Reshaping a minibinder against a pyridoxamine 5'-phosphate oxidase domain

The starting design was a helical minibinder of 71 residues, modelled with its second, third and fourth helices against the target, a pyridoxamine 5'-phosphate oxidase N-terminal domain-containing protein from Piscirickettsiaceae.

The binder began as: MTPEEIERESEAIIALIREAVKDDPEAAKMFEKLLAAGAPEGFLSLGLSLGVPLDEETKARIRRLARAILN

The target sequence was: MNQSKPLQSIAKEFHAFMDGFESVILATQNKKMEPEPSYAPVLRQGRHFYVFVSELSAHTFNLMESEPAGMLFIEPEGEANHLFARKRATLKASSRHVPRTDDDWEKILDRMETKFGDIITMLRKLEDFHLFELTPRSAGYVRGFAQAYRIEGEHLDEVTHLREGGHGQSRMKAS

Here is the predicted structure of the unmutated complex.
């Protein structure tokens, strides 16, 4: 009956897990609806994630043109206790281009400089670099075998344990 | 592009950008820092910036190299 206490601790763990990463793996799609995996250095501010990426990279145009963007934080293979149950956070996010005229552009880039250093100082002078705000709508969090959670809410703090009995059972319907 | 072709083209493009910015101390300093940081998005983007005197053929080469190593 007191399931909320363990679930609130899961939400804290989920956020701490993501905060341990300096980059995010992205799943975007191009105009032909083809998936394009990639990665980018990432800054988290509140409920938003920010990437600062060049027009030389394909994901920049995908982030301008389509939603949703997928985001993945996954523990490295060398640190995984179980390769078939690697710890990971999977997010579905909307993408917003933040133009250089936006009031927040300078503030976010200043914070990126704090996190990543002088490289951001140089990159922000290049006009073909674009800032994107990724706002998660939902997340999945796996912390181990049979320990999968759905995380929702504006602040990603509404946790539901996905049922343990789903393993080994098909969810596909016959047509 | 093969890995050998990428290496040769990278060296050639780096040399062309370095020469193009040599008389602009701010751009030259920025280029060398981006190169030392291993930031090809950055130093290739600098080569395409307004005010860097590269011809359109070289700019096309930069874009082709970028497709090969960033995408």
């Amino acid at each position: 009956m007191n399931q909320s206490k363990p679930l609130q601790s899961i939400a804290k763990e989920f956020h701490a897990f993501m905060d341990g990463f300096e980059s995010v793996i992205l799943a975007t799609q191009n105009k032909k609806m083809e998936p394009e995996p990639s990665y980018a250095p990432v800054l988290r501010q509140g409920r938003h994630f920010y990437v600062f990426v060049s027009e030389l990279s394909a994901h920049t145009f995908n982030l301008m043109e389509s939603e949703p963007a997928g985001m993945l934080f996954i523990e490295p293979e060398g640190e995984a206790n179980h390769l078939f149950a690697r710890k990971r956070a999977t997010l579905k996010a909307s993408s917003r281009h933040v133009p250089r005229t936006d009031d927040d552009w300078e503030k976010i880039l200043d914070r990126m400089e704090t996190k990543f250093g002088d490289i951001i100082t140089m990159l922000r002078k290049l006009e073909d670099f674009h800032l994107f705000e990724l706002t998660p709508r939902s997340a999945g969090y796996v912390r181990g075998f049979a320990q999968a959670y759905r995380i929702e809410g504006e602040h990603l703090d509404e946790v539901t344990h996905l049922r343990e009995g789903g393993h080994g059972q098909s969810r596909m319907k016959a047509s | 592009m093969t890995p050998e072709e990428i290496e040769r083209e990278s060296e050639a493009i780096i040399a062309l950008i370095r020469e193009a910015v040599k008389d602009d101390p701010e751009a030259a300093k920025m280029f060398e820092k981006l190169l030392a940081a291993g930031a090809p998005e950055g130093f290739l983007s600098l080569g395409l910036s307004l005010g860097v005197p590269l011809d359109e053929e070289t700019k096309a080469r930069i874009r082709r190299l970028a497709r090969a190593i960033l995408n």

The structures and binding effects described here may be plausible, but all were computed and none was measured.

The binder sat across two stretches of the target. One was a helix carrying D118, M122 and K125, which ran on through a loop at L126, E127 and D128 into a strand at F129. The other led from a strand at S54 through L56 and S57 to A58.

From the binder's second helix, M30, K33 and L34 gathered around target M122, with M30 also reaching L126 and K33 forming a salt bridge with D118. On the third helix, E41 lay against the target's S54 and F129 and hydrogen-bonded to S57 and the backbone of S54, while S45 bonded to D128. The binder's A66 and L70, on the fourth helix, rested on target L56, and its terminal N71 bonded to the target backbone at L56 and A58. Each step was compared with the template, meaning the best design up to that point.

Let's talk about L48I. It was predicted to help binding to the target. The original leucine, on the binder's third helix, only grazed target L56, whereas isoleucine settled against it. The two side chains are the same size, but isoleucine branches closer to the backbone, which probably put its bulk where L56 could use it. This variant became the template.

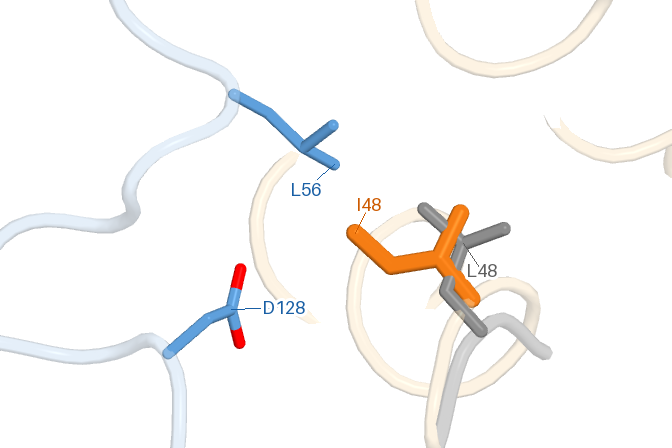
Binder change L48I near target L56 and D128, with the old side chain in gray, the new one in orange and target residues in blue. Here and below, any dashes link polar atoms that lie close in one sampled model; a bond that most other predictions lack is treated as absent in the text.

Think of E41W as a large downgrade to predicted binding. The glutamate had fitted against the target's S54 and F129 while accepting hydrogen bonds from S57 and the S54 backbone. With tryptophan there, no reliable bound arrangement emerged. An indole ring cannot accept those bonds as a carboxylate does and needs much more room, so both chemistry and size were likely at fault. The template kept E41.

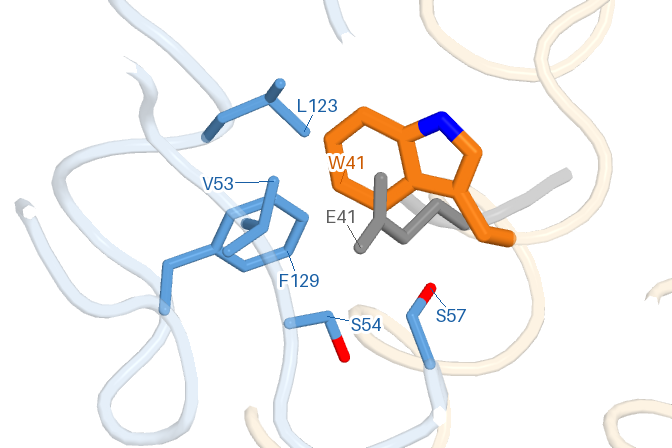
E41W laid onto the earlier design's pose, with target V53, S54, S57, L123 and F129.

For the E26D variant, the computed affinity held about steady. The glutamate, on the second helix, had just brushed target K125, and the shorter aspartate made no lasting contact with the target. Opposite charges can attract, but this fleeting encounter apparently contributed little. The change was not kept.

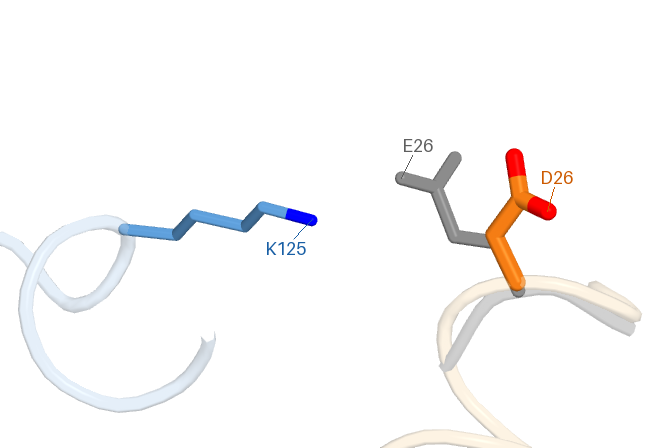
E26D shown with target K125.

The model's verdict on A27L/L46F was improved binding. Position 27, on the binder's second helix, had no stable contact with the target as either alanine or leucine. Position 46, on the third helix, lay against target L126 both before and after, and the binder's L50 now also leaned on target E127. A phenyl ring may have covered L126 more fully, or the new leucine may have firmed up the binder's own fold, but neither change was tried alone. Both went into the template.

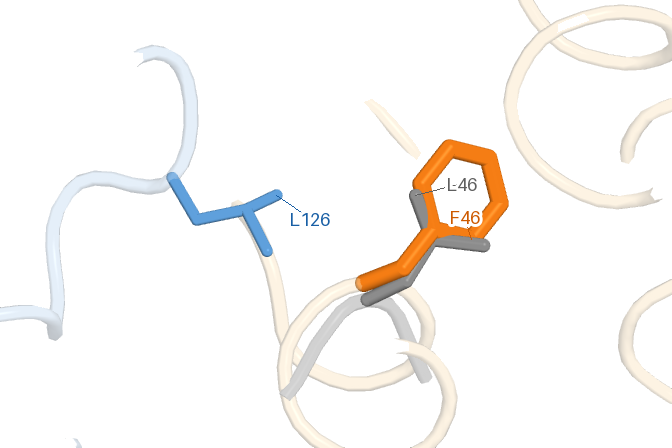
L46F shown with target L126.

That brings us to L50T, which helped binding in the prediction. In the loop after the binder's third helix, L50 had rested against target E127 and hydrogen-bonded to it through the backbone. Threonine kept the backbone bond and added one from its side chain. A hydroxyl is a natural partner for an acidic residue, and trading a greasy contact for a polar one plausibly explained the gain. T50 was carried forward.

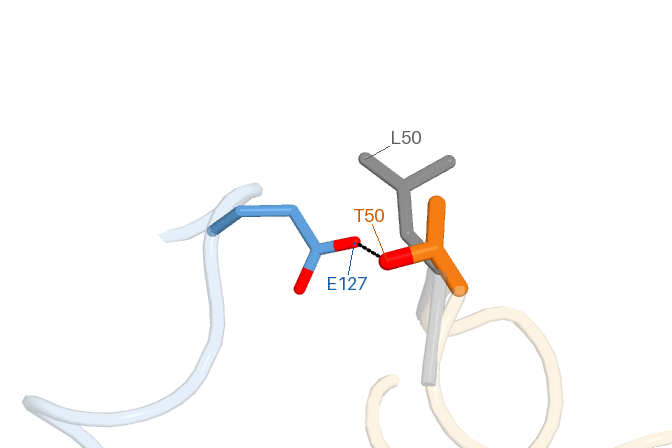
L50T shown with target E127.

Think of L34F/R63L as a steep downgrade to modelled binding. On the second helix, L34 had touched only target M122, and phenylalanine spread onto L123 and L126 as well. Position 63, on the fourth helix, skimmed target L56 as either arginine or leucine. Elsewhere, the binder's M30 lost its hold on M122 and L126, and E41 lost its bond to the backbone of target S54, while binder S45 picked up a bond to S54. The new contacts seemed to come at the expense of established ones, though this step could not divide the blame between the changes. Neither was kept.

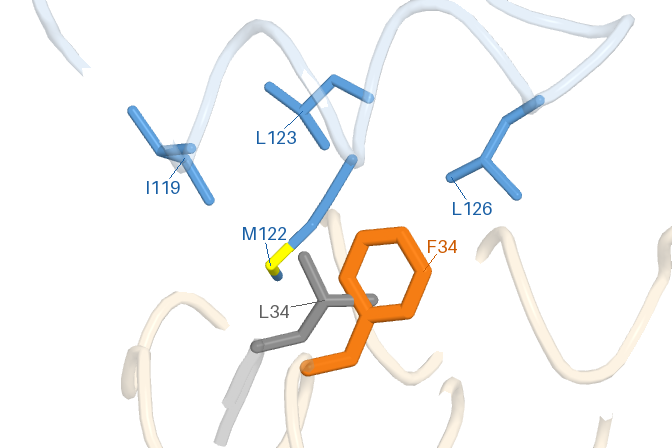
L34F shown with target I119, M122, L123 and L126.

For the K33E/N71R variant, the predicted affinity declined. Binder position 33 stayed against target M122, but now carried a negative charge near the acidic D118. At the binder's end, N71 had nestled against target A58 and bonded to its backbone, and arginine gave that up for a glancing touch on target P37. Charge repulsion, the lost bond or both could have been responsible. The template stayed as it was.

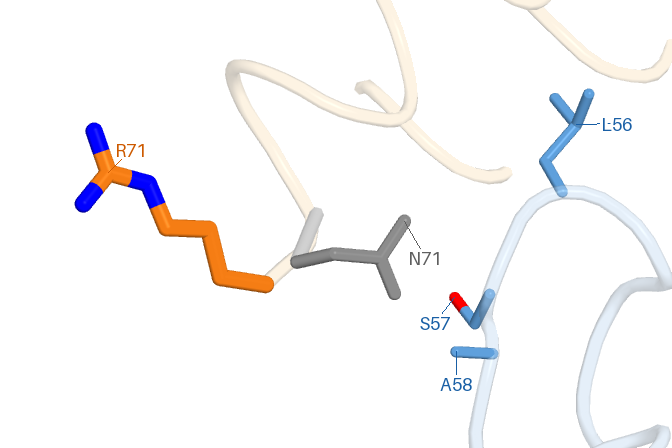
N71R shown with target L56, S57 and A58.

The computed result for L34F alone was impaired binding. Again the ring reached the target's M122, L123 and L126, and again the binder's M30 came away from M122. This suggested that the ring crowded its neighbor a helical turn away, so touching more of the target did not mean fitting it better. The loss was smaller than with L34F/R63L, hinting that R63L had added to the damage there. Leucine stayed.

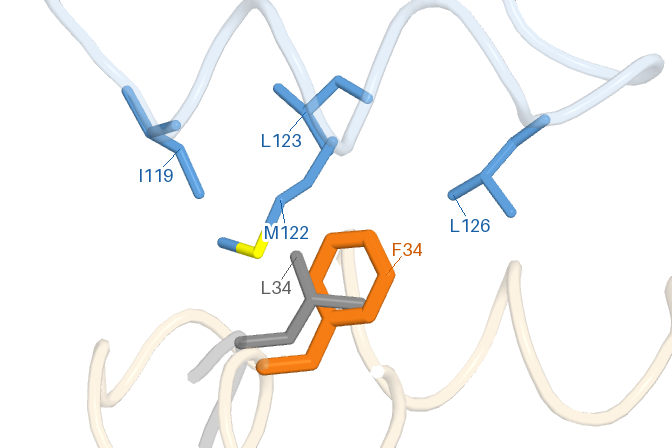
L34F on its own, shown with target I119, M122, L123 and L126.

Now consider K33R. It left predicted binding essentially unchanged. By this point the template's lysine lay on target M122 without the salt bridge to D118 seen in the starting design. Arginine kept the M122 contact and restored the bridge. Exposed salt bridges often earn little, since water solvates both charges well, and that may have been the case here. The template kept K33.

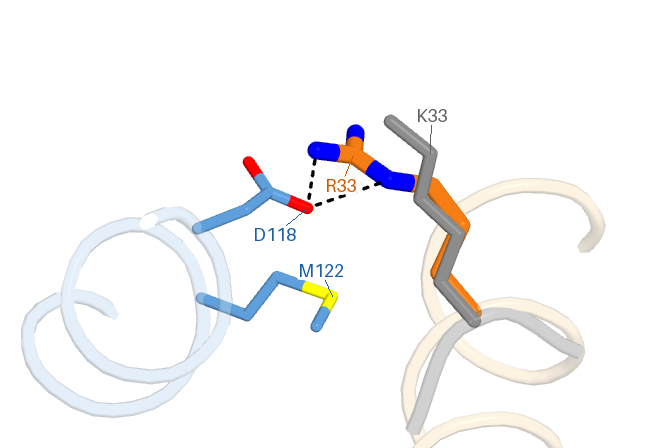
K33R shown with target D118 and M122.

M30E came out as a downgrade to expected binding. The methionine had stretched from the second helix across the target's M122, K125 and L126. Glutamate made only faint contact with M122 and K125 and left L126 altogether. The nearby lysine evidently did not compensate for putting a charge on a largely nonpolar patch, and the change was dropped.

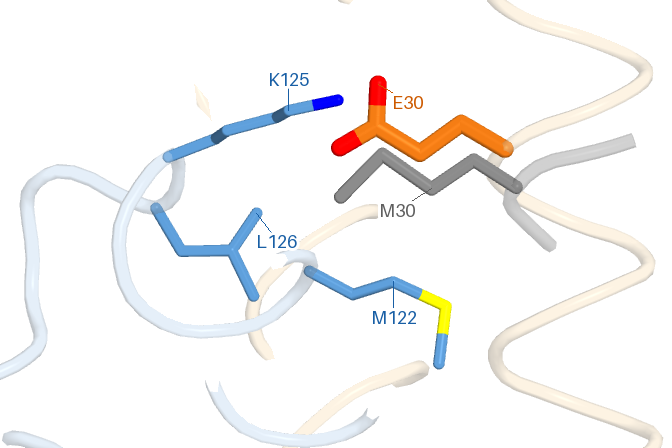
M30E shown with target M122, K125 and L126.

For the M30R/L34F variant, the modelled affinity fell sharply. The original side chains had both rested on target M122, with M30 also covering K125 and L126, but the variant found no convincing placement on the target, so its contacts could not be read. L34F alone had cost less, which suggested that arginine made matters worse, perhaps by bringing a positive charge onto the nonpolar patch beside K125. Neither change was kept.

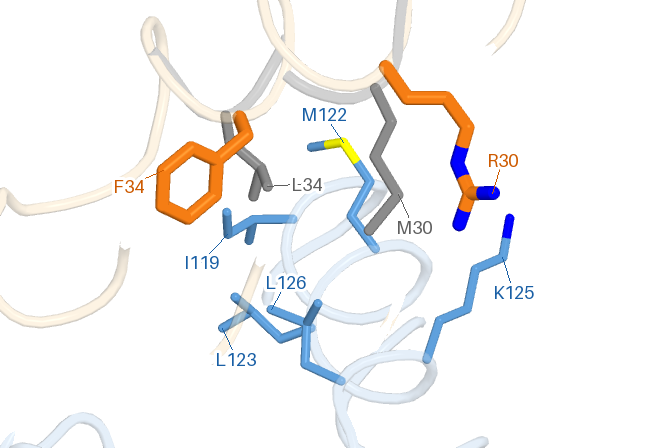
M30R/L34F laid onto the earlier design's pose, with target I119, M122, L123, K125 and L126.

The prediction for E26L/M30F was badly impaired binding. Binder position 26 had no persistent target contact before or after. F30 lay on the same target residues as methionine had, M122, K125 and L126, and binder S45 gained a hydrogen bond to target S54. These contacts did not explain the loss. A rigid ring may have fitted less comfortably than a flexible methionine, or an exposed leucine may have been unfavorable, and the step did not separate the two. The template was unchanged.

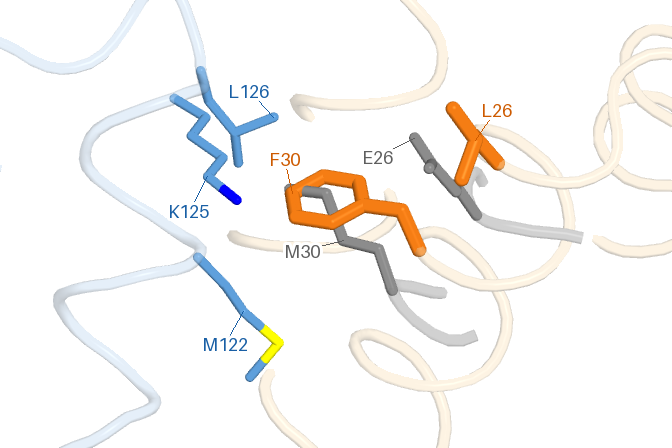
E26L/M30F shown with target M122, K125 and L126.

Let's turn to L34I. It was predicted to hurt binding severely. Isoleucine kept the contact with target M122 and added L126, while the binder's S45 gained a bond to target S54 and its I48 met target D128. However, binder E41 lost its bonds to S57 and the S54 backbone, along with its contact with F129. Branching near the backbone may have nudged the binder enough to unseat E41, a helix away. As with phenylalanine, a wider reach from position 34 came with losses elsewhere, and leucine remained.

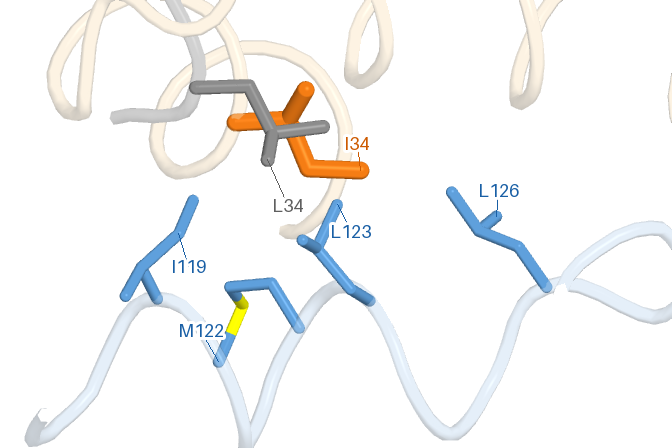
L34I shown with target I119, M122, L123 and L126.

Think of K29R/T50G as a step down in computed binding. Position 29, on the binder's second helix, stayed clear of the target with either side chain. T50 had held target E127 through both backbone and side chain, whereas glycine lost both bonds and only brushed target L126. The missing hydroxyl and a floppier loop were the likelier cause, although K29R was not tested separately. Both changes were discarded.

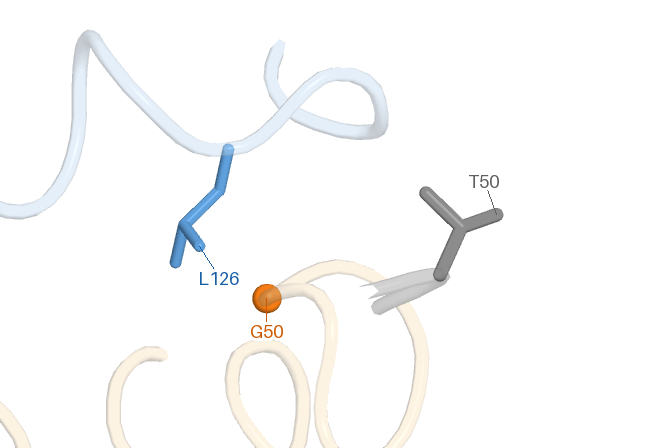
T50G shown with target L126, with the old binder laid onto the new pose.

For the M30G variant, the expected affinity dropped. Where methionine had covered the target's M122, K125 and L126, glycine left only a trace of contact with M122. Removing the side chain presumably uncovered that patch, and glycine also tends to destabilize helices. The template kept M30.

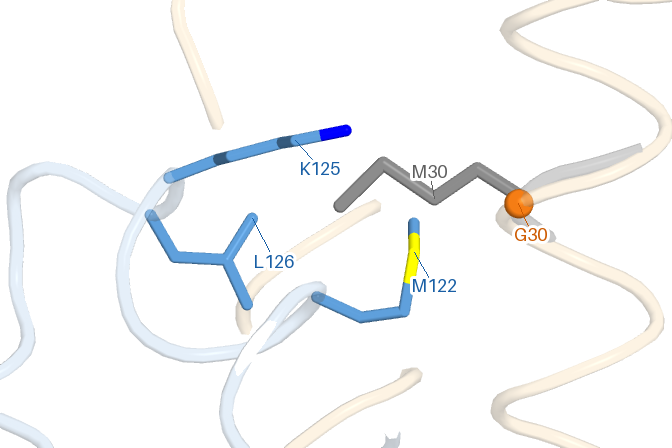
M30G shown with target M122, K125 and L126.

The best design overall was therefore A27L/L46F/L48I/L50T. It was predicted to bind far better than the starting design, and its interface was modelled with confidence.

Its sequence was: MTPEEIERESEAIIALIREAVKDDPELAKMFEKLLAAGAPEGFLSFGISTGVPLDEETKARIRRLARAILN

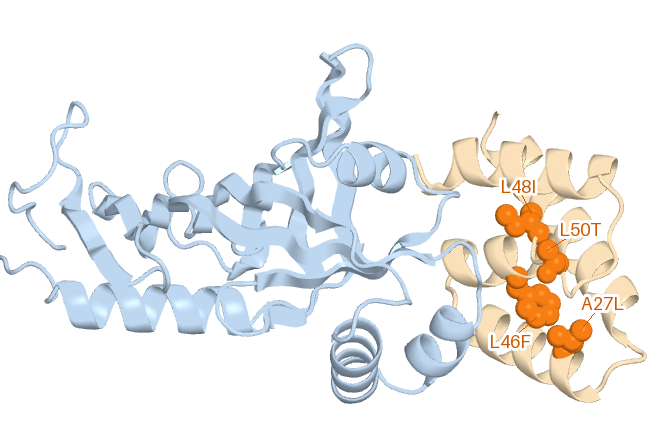
The whole final complex, with the target in pale blue, the binder in pale orange and the side chains that differ from the start as orange spheres.

So what does this target want from a binder? Over its M122, K125 and L126, the predictions favor nonpolar side chains of the right shape: a flexible methionine at binder position 30 and a leucine at 34, with phenylalanine at 46, which was only tried together with L27. Against target L56, they favor isoleucine at 48, alongside the untested A66 and L70. For the polar sites, they favor glutamate at 41 for target S54 and S57, and threonine at 50 for target E127. The best design also retained S45 for target D128 and N71 for the backbone of target A58, though neither was varied alone. Lysine and arginine served about equally at 33, as did glutamate and aspartate at 26.

The predictions argue against a bulky ring at 41, phenylalanine or isoleucine at 34, and glutamate or glycine at 30. On the weaker evidence of paired changes, they also discourage arginine or phenylalanine at 30, glutamate at 33, glycine at 50, leucine at 26 or 63, and arginine at 71. Above all, they favor added contacts only where M30 and E41 stay seated.